A binder at this site on an N-acetyltransferase domain-containing protein from Bacillales faces a mixed chemical problem. Hydrophobic side chains on helices and strands lie near polar loops, arginines and glycines that leave the backbone accessible. Covering such a surface means burying its nonpolar parts without stranding its polar groups away from water.

Target sequence: MQYQLYEGMPPEDVIEQIMNLYETIFQTSSENIRNKMQKVDRLLVLVALDNGKVVGFKLGYEQGANEFYSCIGGVDSAYRRQGIGSTLMTMQHDTG

Starting nanobody (VHH) sequence: QVQLQESGGGLEQPGGSLRLSCATSGVSSSGYAVGWYRQAPGKQRELVATFIADFFPDYADFVEGRFTISRDNAKNTVYLQMNGLRPEDTAVYYCHALSMGEYGEDYEHYWGQGTQVTVSS

Folding the sequences together gives this model.
């Protein structure tokens, strides 16, 4: 399991995988969250990768006077109970 | 055990208002998402409005500022205020919760029984 941090918008292929996973987990369109990611200050994007496949993600951003928000994340249901979510949370906390 | 109980549906005229309520139990105060979906006959269930984690409320585009989601944490209740009702808003409205497992790994989706909203044409 490989973990990657992006400061700002990730490459398009990574974004598309995150958005597909988001739609699976939240059962709704990813359009609104994608638009918000383009408008926030200091976007941080963490992903968990299994041989190049995004299997977990965690989004964070700064809003206002250096306030950082840990906002949205999720892990592919096939990869649950492997510590992916806790690793992403810890990495975000250490970075933000 | 998570339990969701909707109320407040009914028949209304175009331009009218309804307030839906969802009593929640078994959802932690740090629940990942709670909100409302709807399903019209022959259509797929679709998001109406939801609170997701640390974001402001998220609304579907079709809401166009007509609906407002709110919550009363002391009563464990989530509301959907529906104003400017249109015939195309006719649907069964479901309360929905996404229970957060530890670190976003153990997601569970919970649905209420639904409450019918009918807007005359």

All structures here are model-generated, and the effects on binding are predicted from those interfaces rather than measured. Residues are numbered sequentially along each chain, not by an antibody scheme. The starting design cannot be placed reliably on the target.

## Y103H+D106E+Y107Q

Were the binder to take on Y103H+D106E+Y107Q, the predicted result would be a loss of binding. These CDR3 substitutions replace two tyrosines with smaller polar residues and lengthen an acidic side chain. Neither design has a dependable pose, so contacts cannot explain the decline. The starting design is kept.

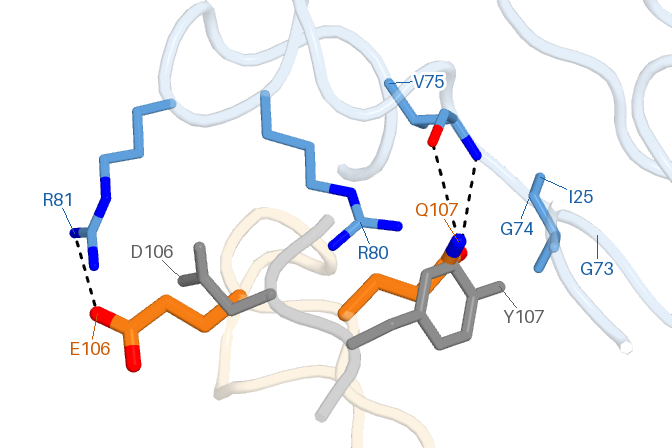
Binder substitutions Y107Q and D106E are shown with target I25, V75, R80 and R81, with old side chains gray, new ones orange and target residues blue. Dashes in these pictures mark polar contacts in a single prediction; a bond that most other predictions lack is treated as absent in the text.

## S99L

With S99L, predicted binding goes up. The binder now adopts a defined pose, although its new CDR3 leucine makes no lasting contact with the target. The benefit may be indirect, perhaps through the shape of the loop. S99L is carried forward.

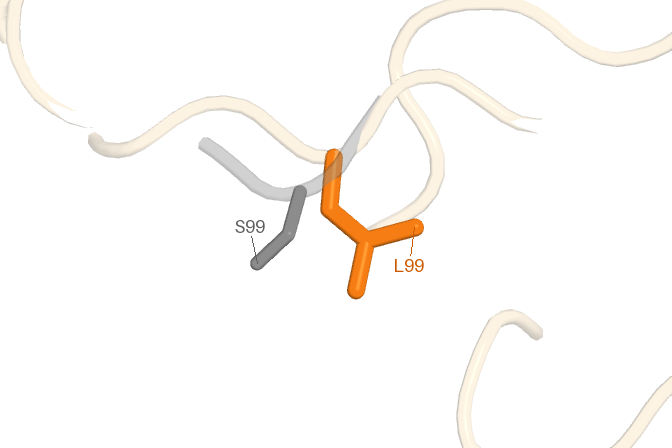
Binder substitution S99L is shown, with no target residue near enough to draw.

## D54G+F55D+D106E

Relative to the best design so far, D54G+F55D+D106E is predicted to disfavor complex formation. Beforehand, F55 in CDR2 rests against target I33, K36 and I72, while binder D54 and D106 only graze target S70 and R80, respectively. The mutant has no reliable placement. A carboxylate may suit that largely nonpolar patch poorly, but its effect is not isolated.

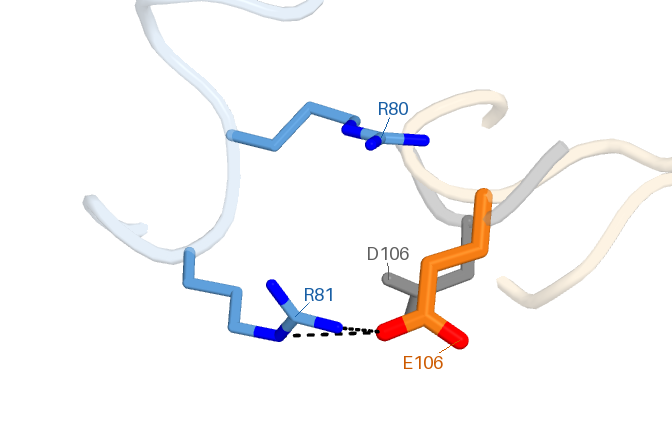
Binder substitution D106E is shown with target R80 and R81.

## A53G+F55N+P57I

Adopting A53G+F55N+P57I in CDR2 is expected to improve binding. Binder position 55 leaves target I33, K36 and I72, and its new amide hydrogen-bonds to target Y61. Its neighbors take up the packing: binder I52 meets target I72, and binder F56 meets target N32 and I33. G53 only brushes target C71, and position 57 has no persistent contact before or after. The loop appears to gain a polar bond while keeping the nonpolar patch covered, though no single substitution can be credited. All three are carried forward.

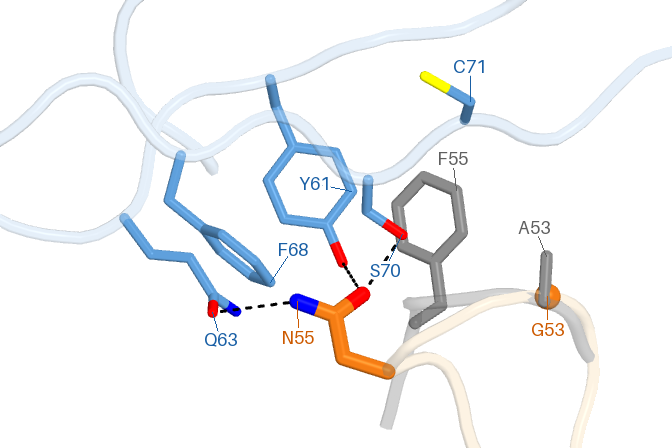
F55N and A53G are shown with target Y61, Q63, F68, S70 and C71, with the old binder overlaid on the new pose.

## Y32I+F56I+E105V

With Y32I+F56I+E105V, computed binding falls sharply. Y32 in CDR1 normally lies against target F26 and hydrogen-bonds to the backbone of target C71 and G73. Binder F56 covers target N32, I33, K36 and I72. E105 in CDR3 fits against target V75, R80 and G85 and bonds to the backbone at R81 and G85. The branched aliphatic replacements offer neither rings nor side-chain hydrogen bonds, and the pose becomes uncertain. Any of these losses could contribute.

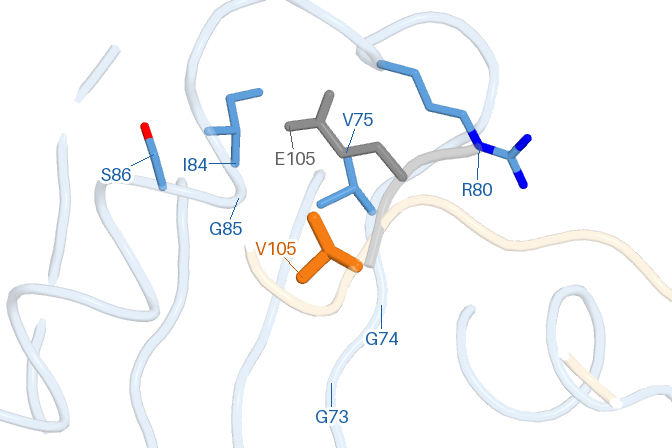
Binder substitution E105V is shown with target V75, R80, I84, G85 and S86.

## V34I

In the model, V34I seems to leave complex formation unaffected. This CDR1 position has no sustained target contact with either side chain, so the extra methylene has little apparent opportunity to help. Valine is retained.

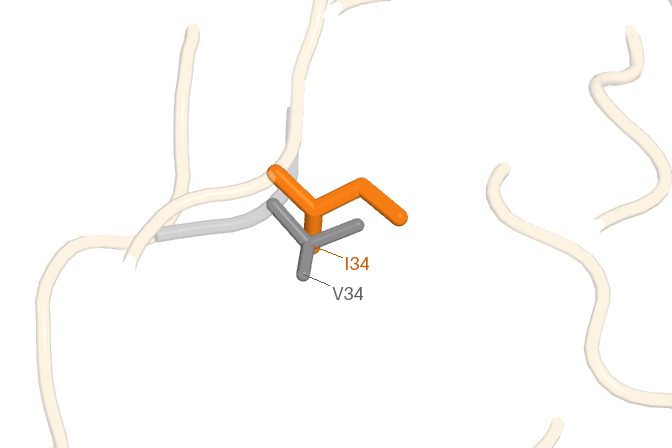
Binder substitution V34I is shown, with no target residue within drawing range.

## I52L

Were the binder to take on I52L, the expected result would be weaker binding. Both isomers pack from CDR2 against target F26 and I72. Elsewhere, binder E105 gains a hydrogen bond to the backbone of target I84, while binder H109 loses its bond to target Q27. Moving the side-chain branch may alter how the binder sits, even with hydrophobicity preserved. Isoleucine stays.

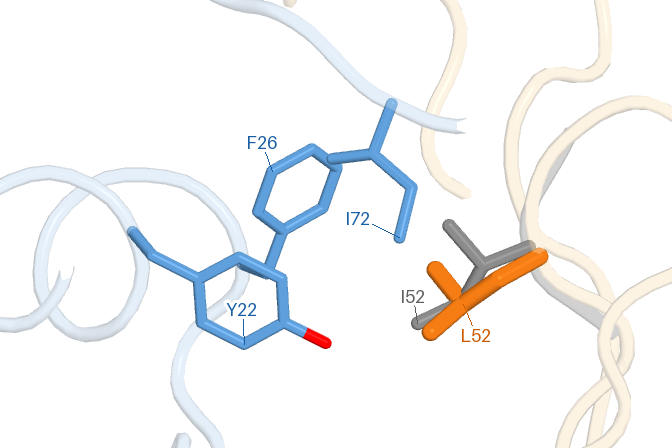
Binder substitution I52L is shown with target Y22, F26 and I72.

## M100T

With M100T, modelled binding goes down. The flexible CDR3 methionine reaches target F26, whereas the shorter threonine finds no regular partner. Binder Y37 also loses its hydrogen bond to the F26 backbone, and binder F56 and D58 lose packing against target I72 and N32, respectively. A long nonpolar side chain here may help seat the wider interface, and M100 is kept.

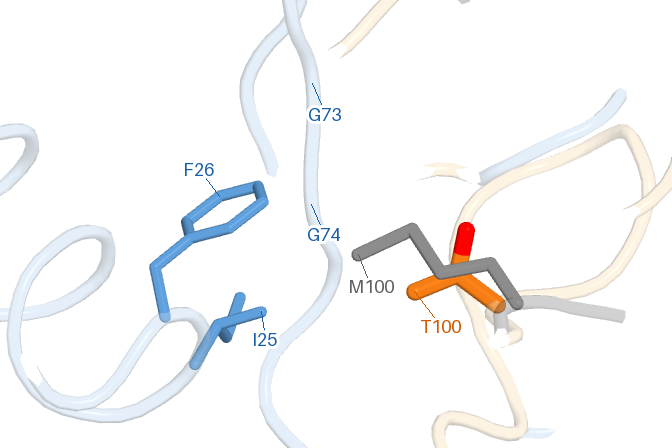
Binder substitution M100T is shown with target I25, F26, G73 and G74.

## Y103F

Compared with the best design so far, Y103F leaves predicted complex formation about the same. Either CDR3 ring lies against G85, S86 and M89 on a target helix, which suggests that the hydroxyl contributes little. The substitution is not adopted.

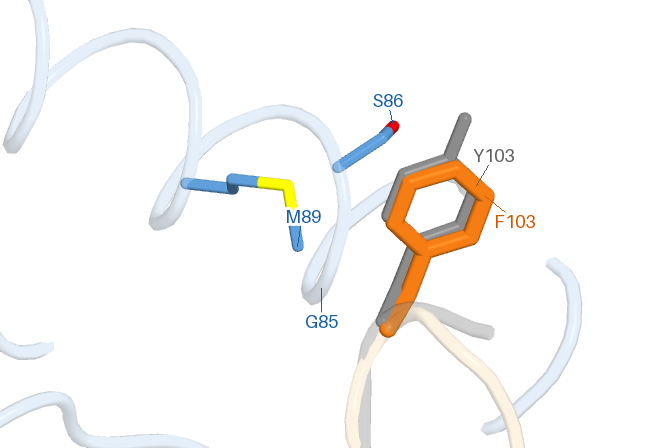
Binder substitution Y103F is shown with target G85, S86 and M89.

## I52V

Taking on I52V is predicted to cost the binder some binding. Valine still touches target F26 and I72, and binder E105 again gains a hydrogen bond to the backbone of target I84. Valine preserves the branching of isoleucine and leucine preserves its size, yet both fare worse, so the fit probably depends on both features. I52 remains.

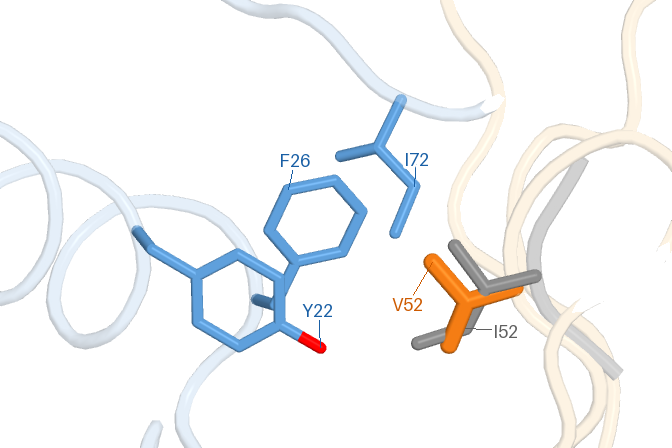
Binder substitution I52V is shown with target Y22, F26 and I72.

## Y32D+H109Y

With Y32D+H109Y, predicted binding rises. In CDR3, Y109 keeps the histidine's hydrogen bond to the backbone of target I25 and its packing against Q27. It trades packing on target F26 for I25 and drops the bond to Q27. Binder N55 and M100 gain packing against target Y61 and I25, respectively.

Meanwhile, binder D32 gives up the tyrosine's contacts with target F26, C71 and G73, and binder Y37 loses its bond to the F26 backbone. The new packing may outweigh these losses, but the two substitutions cannot be separated here. Both are carried forward.

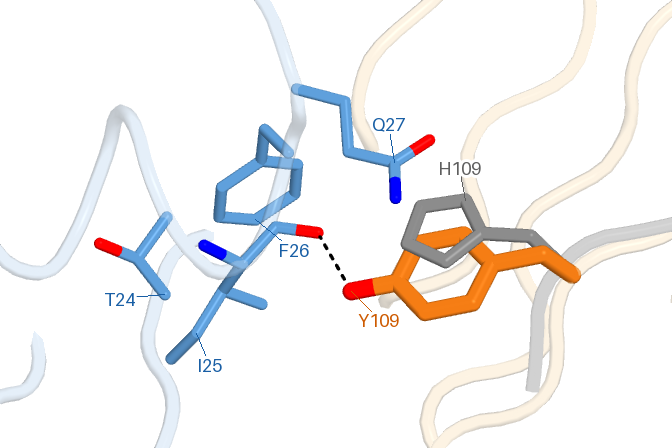
Binder substitution H109Y is shown with target T24, I25, F26 and Q27.

## Y59Q+G104F

Against the best design so far, Y59Q+G104F seems to make no difference to modelled complex formation. Binder positions 59 and 104 hydrogen-bond through their backbones to target N32 and V75, respectively, and these bonds survive the change of side chains. F104 adds packing against target K58, G73 and M89. However, binder N55 loses packing against target Y61, and binder Y107 loses its bond to the target S77 backbone. Gains and losses may cancel, and neither substitution is kept.

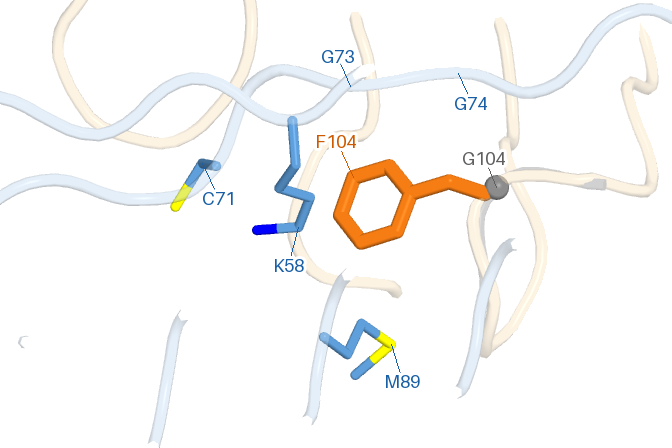
Binder substitution G104F is shown with target K58, C71, G73, G74 and M89.

## D58E+Y109A

Were the binder to acquire D58E+Y109A, the computed result would be a large loss of binding. Alanine retains none of the tyrosine's contacts with target I25 and Q27. In CDR2, the longer E58 still hydrogen-bonds to target N32, adds a bond to Y22 and shifts its packing from N32 to T28. Binder N55 loses its hold on target Y61 and Y69. Removal of the ring and displacement of CDR2 are both plausible causes.

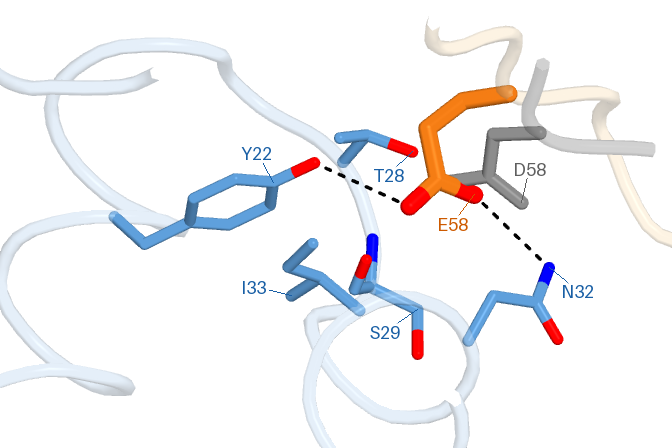
Binder substitution D58E is shown with target Y22, T28, S29, N32 and I33.

## Y107I

With Y107I, predicted binding drops steeply. The CDR3 tyrosine rests on target I25 and hydrogen-bonds to the backbone of V75 and S77. Isoleucine touches target I25 and R80 but makes neither bond. The salt bridge from binder D106 to target R80 also disappears, as does packing between binder N55 and target Y61. New contact between binder A33 and target F26 does not compensate. Position 107 appears to need polar bonding as well as nonpolar bulk, and tyrosine stays.

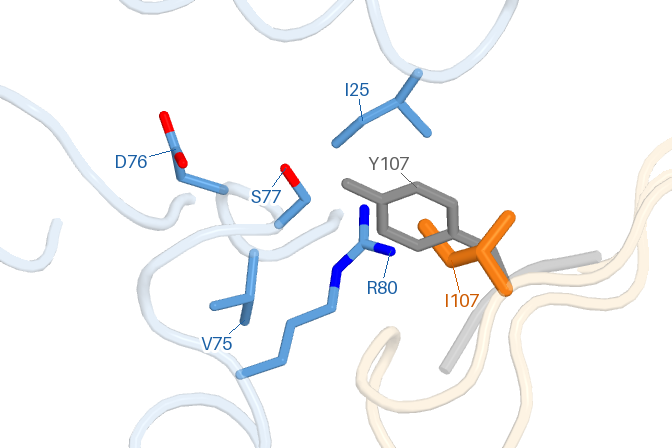
Binder substitution Y107I is shown with target I25, V75, D76, S77 and R80.

## D54L+L98R

Relative to the best design so far, D54L+L98R is predicted to strongly disfavor complex formation. Binder D54 only skims target Y69 and C71, whereas L98 in CDR3 nestles against target I25 and F26. The mutant can no longer be positioned with confidence. Placing a charged arginine against those hydrophobic residues is a likely cause, although D54L may contribute.

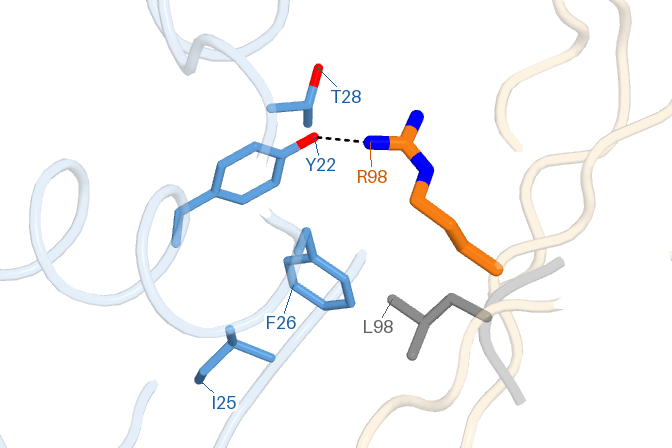
Binder substitution L98R is shown with target Y22, I25, F26 and T28.

## N55I+F56M+Y109H

Introducing N55I+F56M+Y109H would be expected to weaken binding greatly. Binder I55 abandons target Y61 and Y69 for C71 and I72, and its backbone bonds to target K36. Binder M56 keeps the former ring's contacts with target N32 and I33 but not K36 or I72. Binder H109 regains its bond to target Q27 but no longer packs against I25.

Binder Y59 also loses its backbone bond to target N32, and binder E105 its packing against target R80. These dispersed losses seem to outweigh relief of the like-charge approach between binder D61 and target E31. The mutant is set aside.

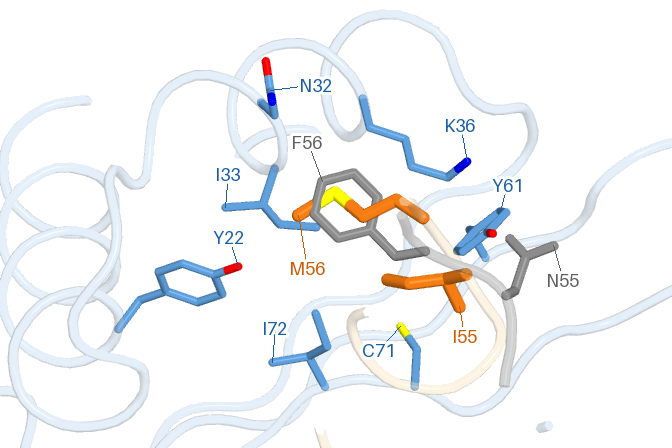
Binder substitutions F56M and N55I are shown with target N32, I33, K36, Y61, C71 and I72.

## G101D

With G101D, computed binding goes up. Neither residue at this CDR3 position holds a contact with the target, and binder N55 and M100 lose packing against target Y61 and I25, respectively. The contacts therefore do not explain the gain. Aspartate might restrict a flexible loop or complement the target's arginines at a distance. G101D is carried forward.

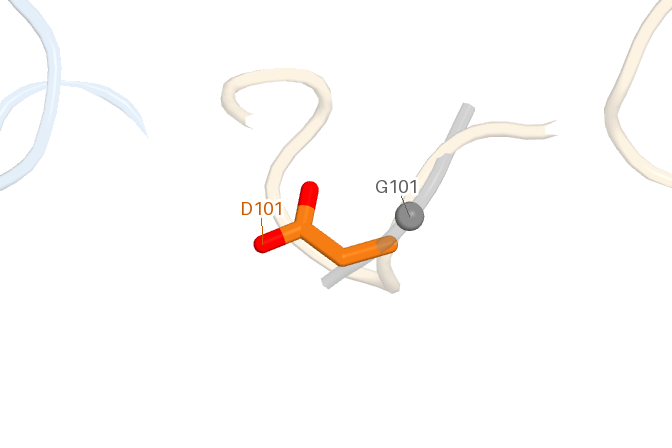
Binder substitution G101D is shown, with no target residue close enough to include.

## I52L revisited

On this updated background, I52L again seems to disfavor the modelled complex. Where isoleucine packs against target F26 and I72, leucine makes only glancing contact with them and with Y22. Binder L98 also loses contact with target I25. The repeated decline supports a preference for the shape of isoleucine, which is retained.

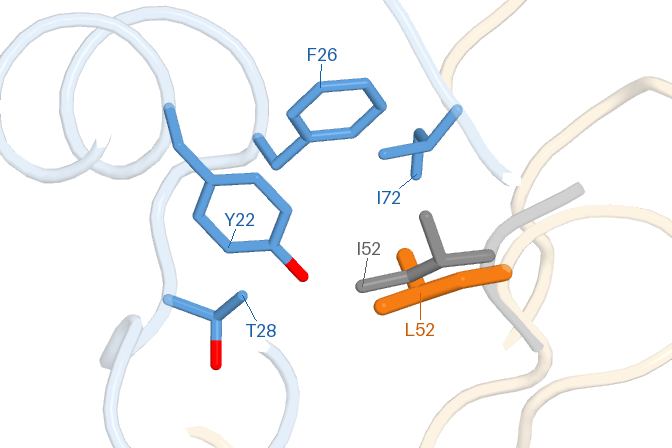
Binder substitution I52L is shown with target Y22, F26, T28 and I72.

## What the predictions favor

The best design overall carries Y32D+A53G+F55N+P57I+S99L+G101D+H109Y. It is predicted to bind far better than the starting design, with a confidently modelled interface.

Final sequence: QVQLQESGGGLEQPGGSLRLSCATSGVSSSGDAVGWYRQAPGKQRELVATFIGDNFIDYADFVEGRFTISRDNAKNTVYLQMNGLRPEDTAVYYCHALLMDEYGEDYEYYWGQGTQVTVSS

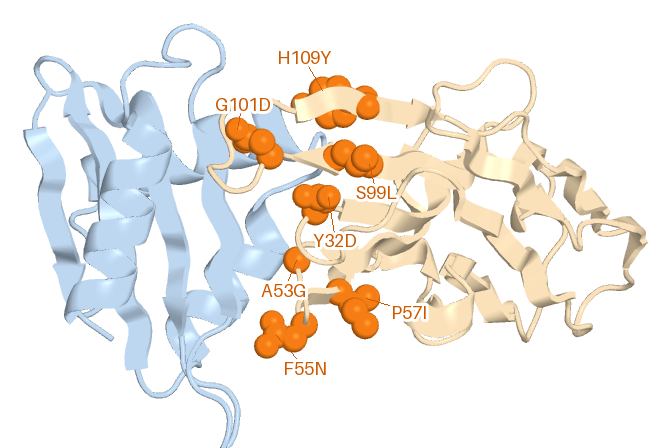
The whole final complex is shown with the target pale blue, the binder pale orange and side chains that differ from the start as orange spheres.

The predictions favor closely fitted nonpolar contact over target I25, F26, I33 and I72. On the binder, this means isoleucine at 52, where both leucine and valine do worse, and a long nonpolar side chain such as methionine at 100. Leucine at 98 and aromatic rings at 56 and 109 also appear useful, although that evidence comes from combined substitutions. At 103, either tyrosine or phenylalanine serves against the target helix bearing M89.

Around this packing, the predictions favor polar partners. The clearest case is binder Y107, which both covers target I25 and bonds to the backbone of V75 and S77. Acidic binder E105 bonds to the backbone of target R81 and G85, and binder D106 forms salt bridges with target R80 and R81. In CDR2, short polar side chains link N55 to target Y61 and D58 to target T28 and N32.

Changes to avoid are an aliphatic replacement for binder Y107, a short polar residue at 100 and, less certainly, a charge at 98 or loss of the acid at 105. Added contacts do not ensure better predicted binding, while L99 and D101 show that CDR3 residues with no lasting target contact can improve it.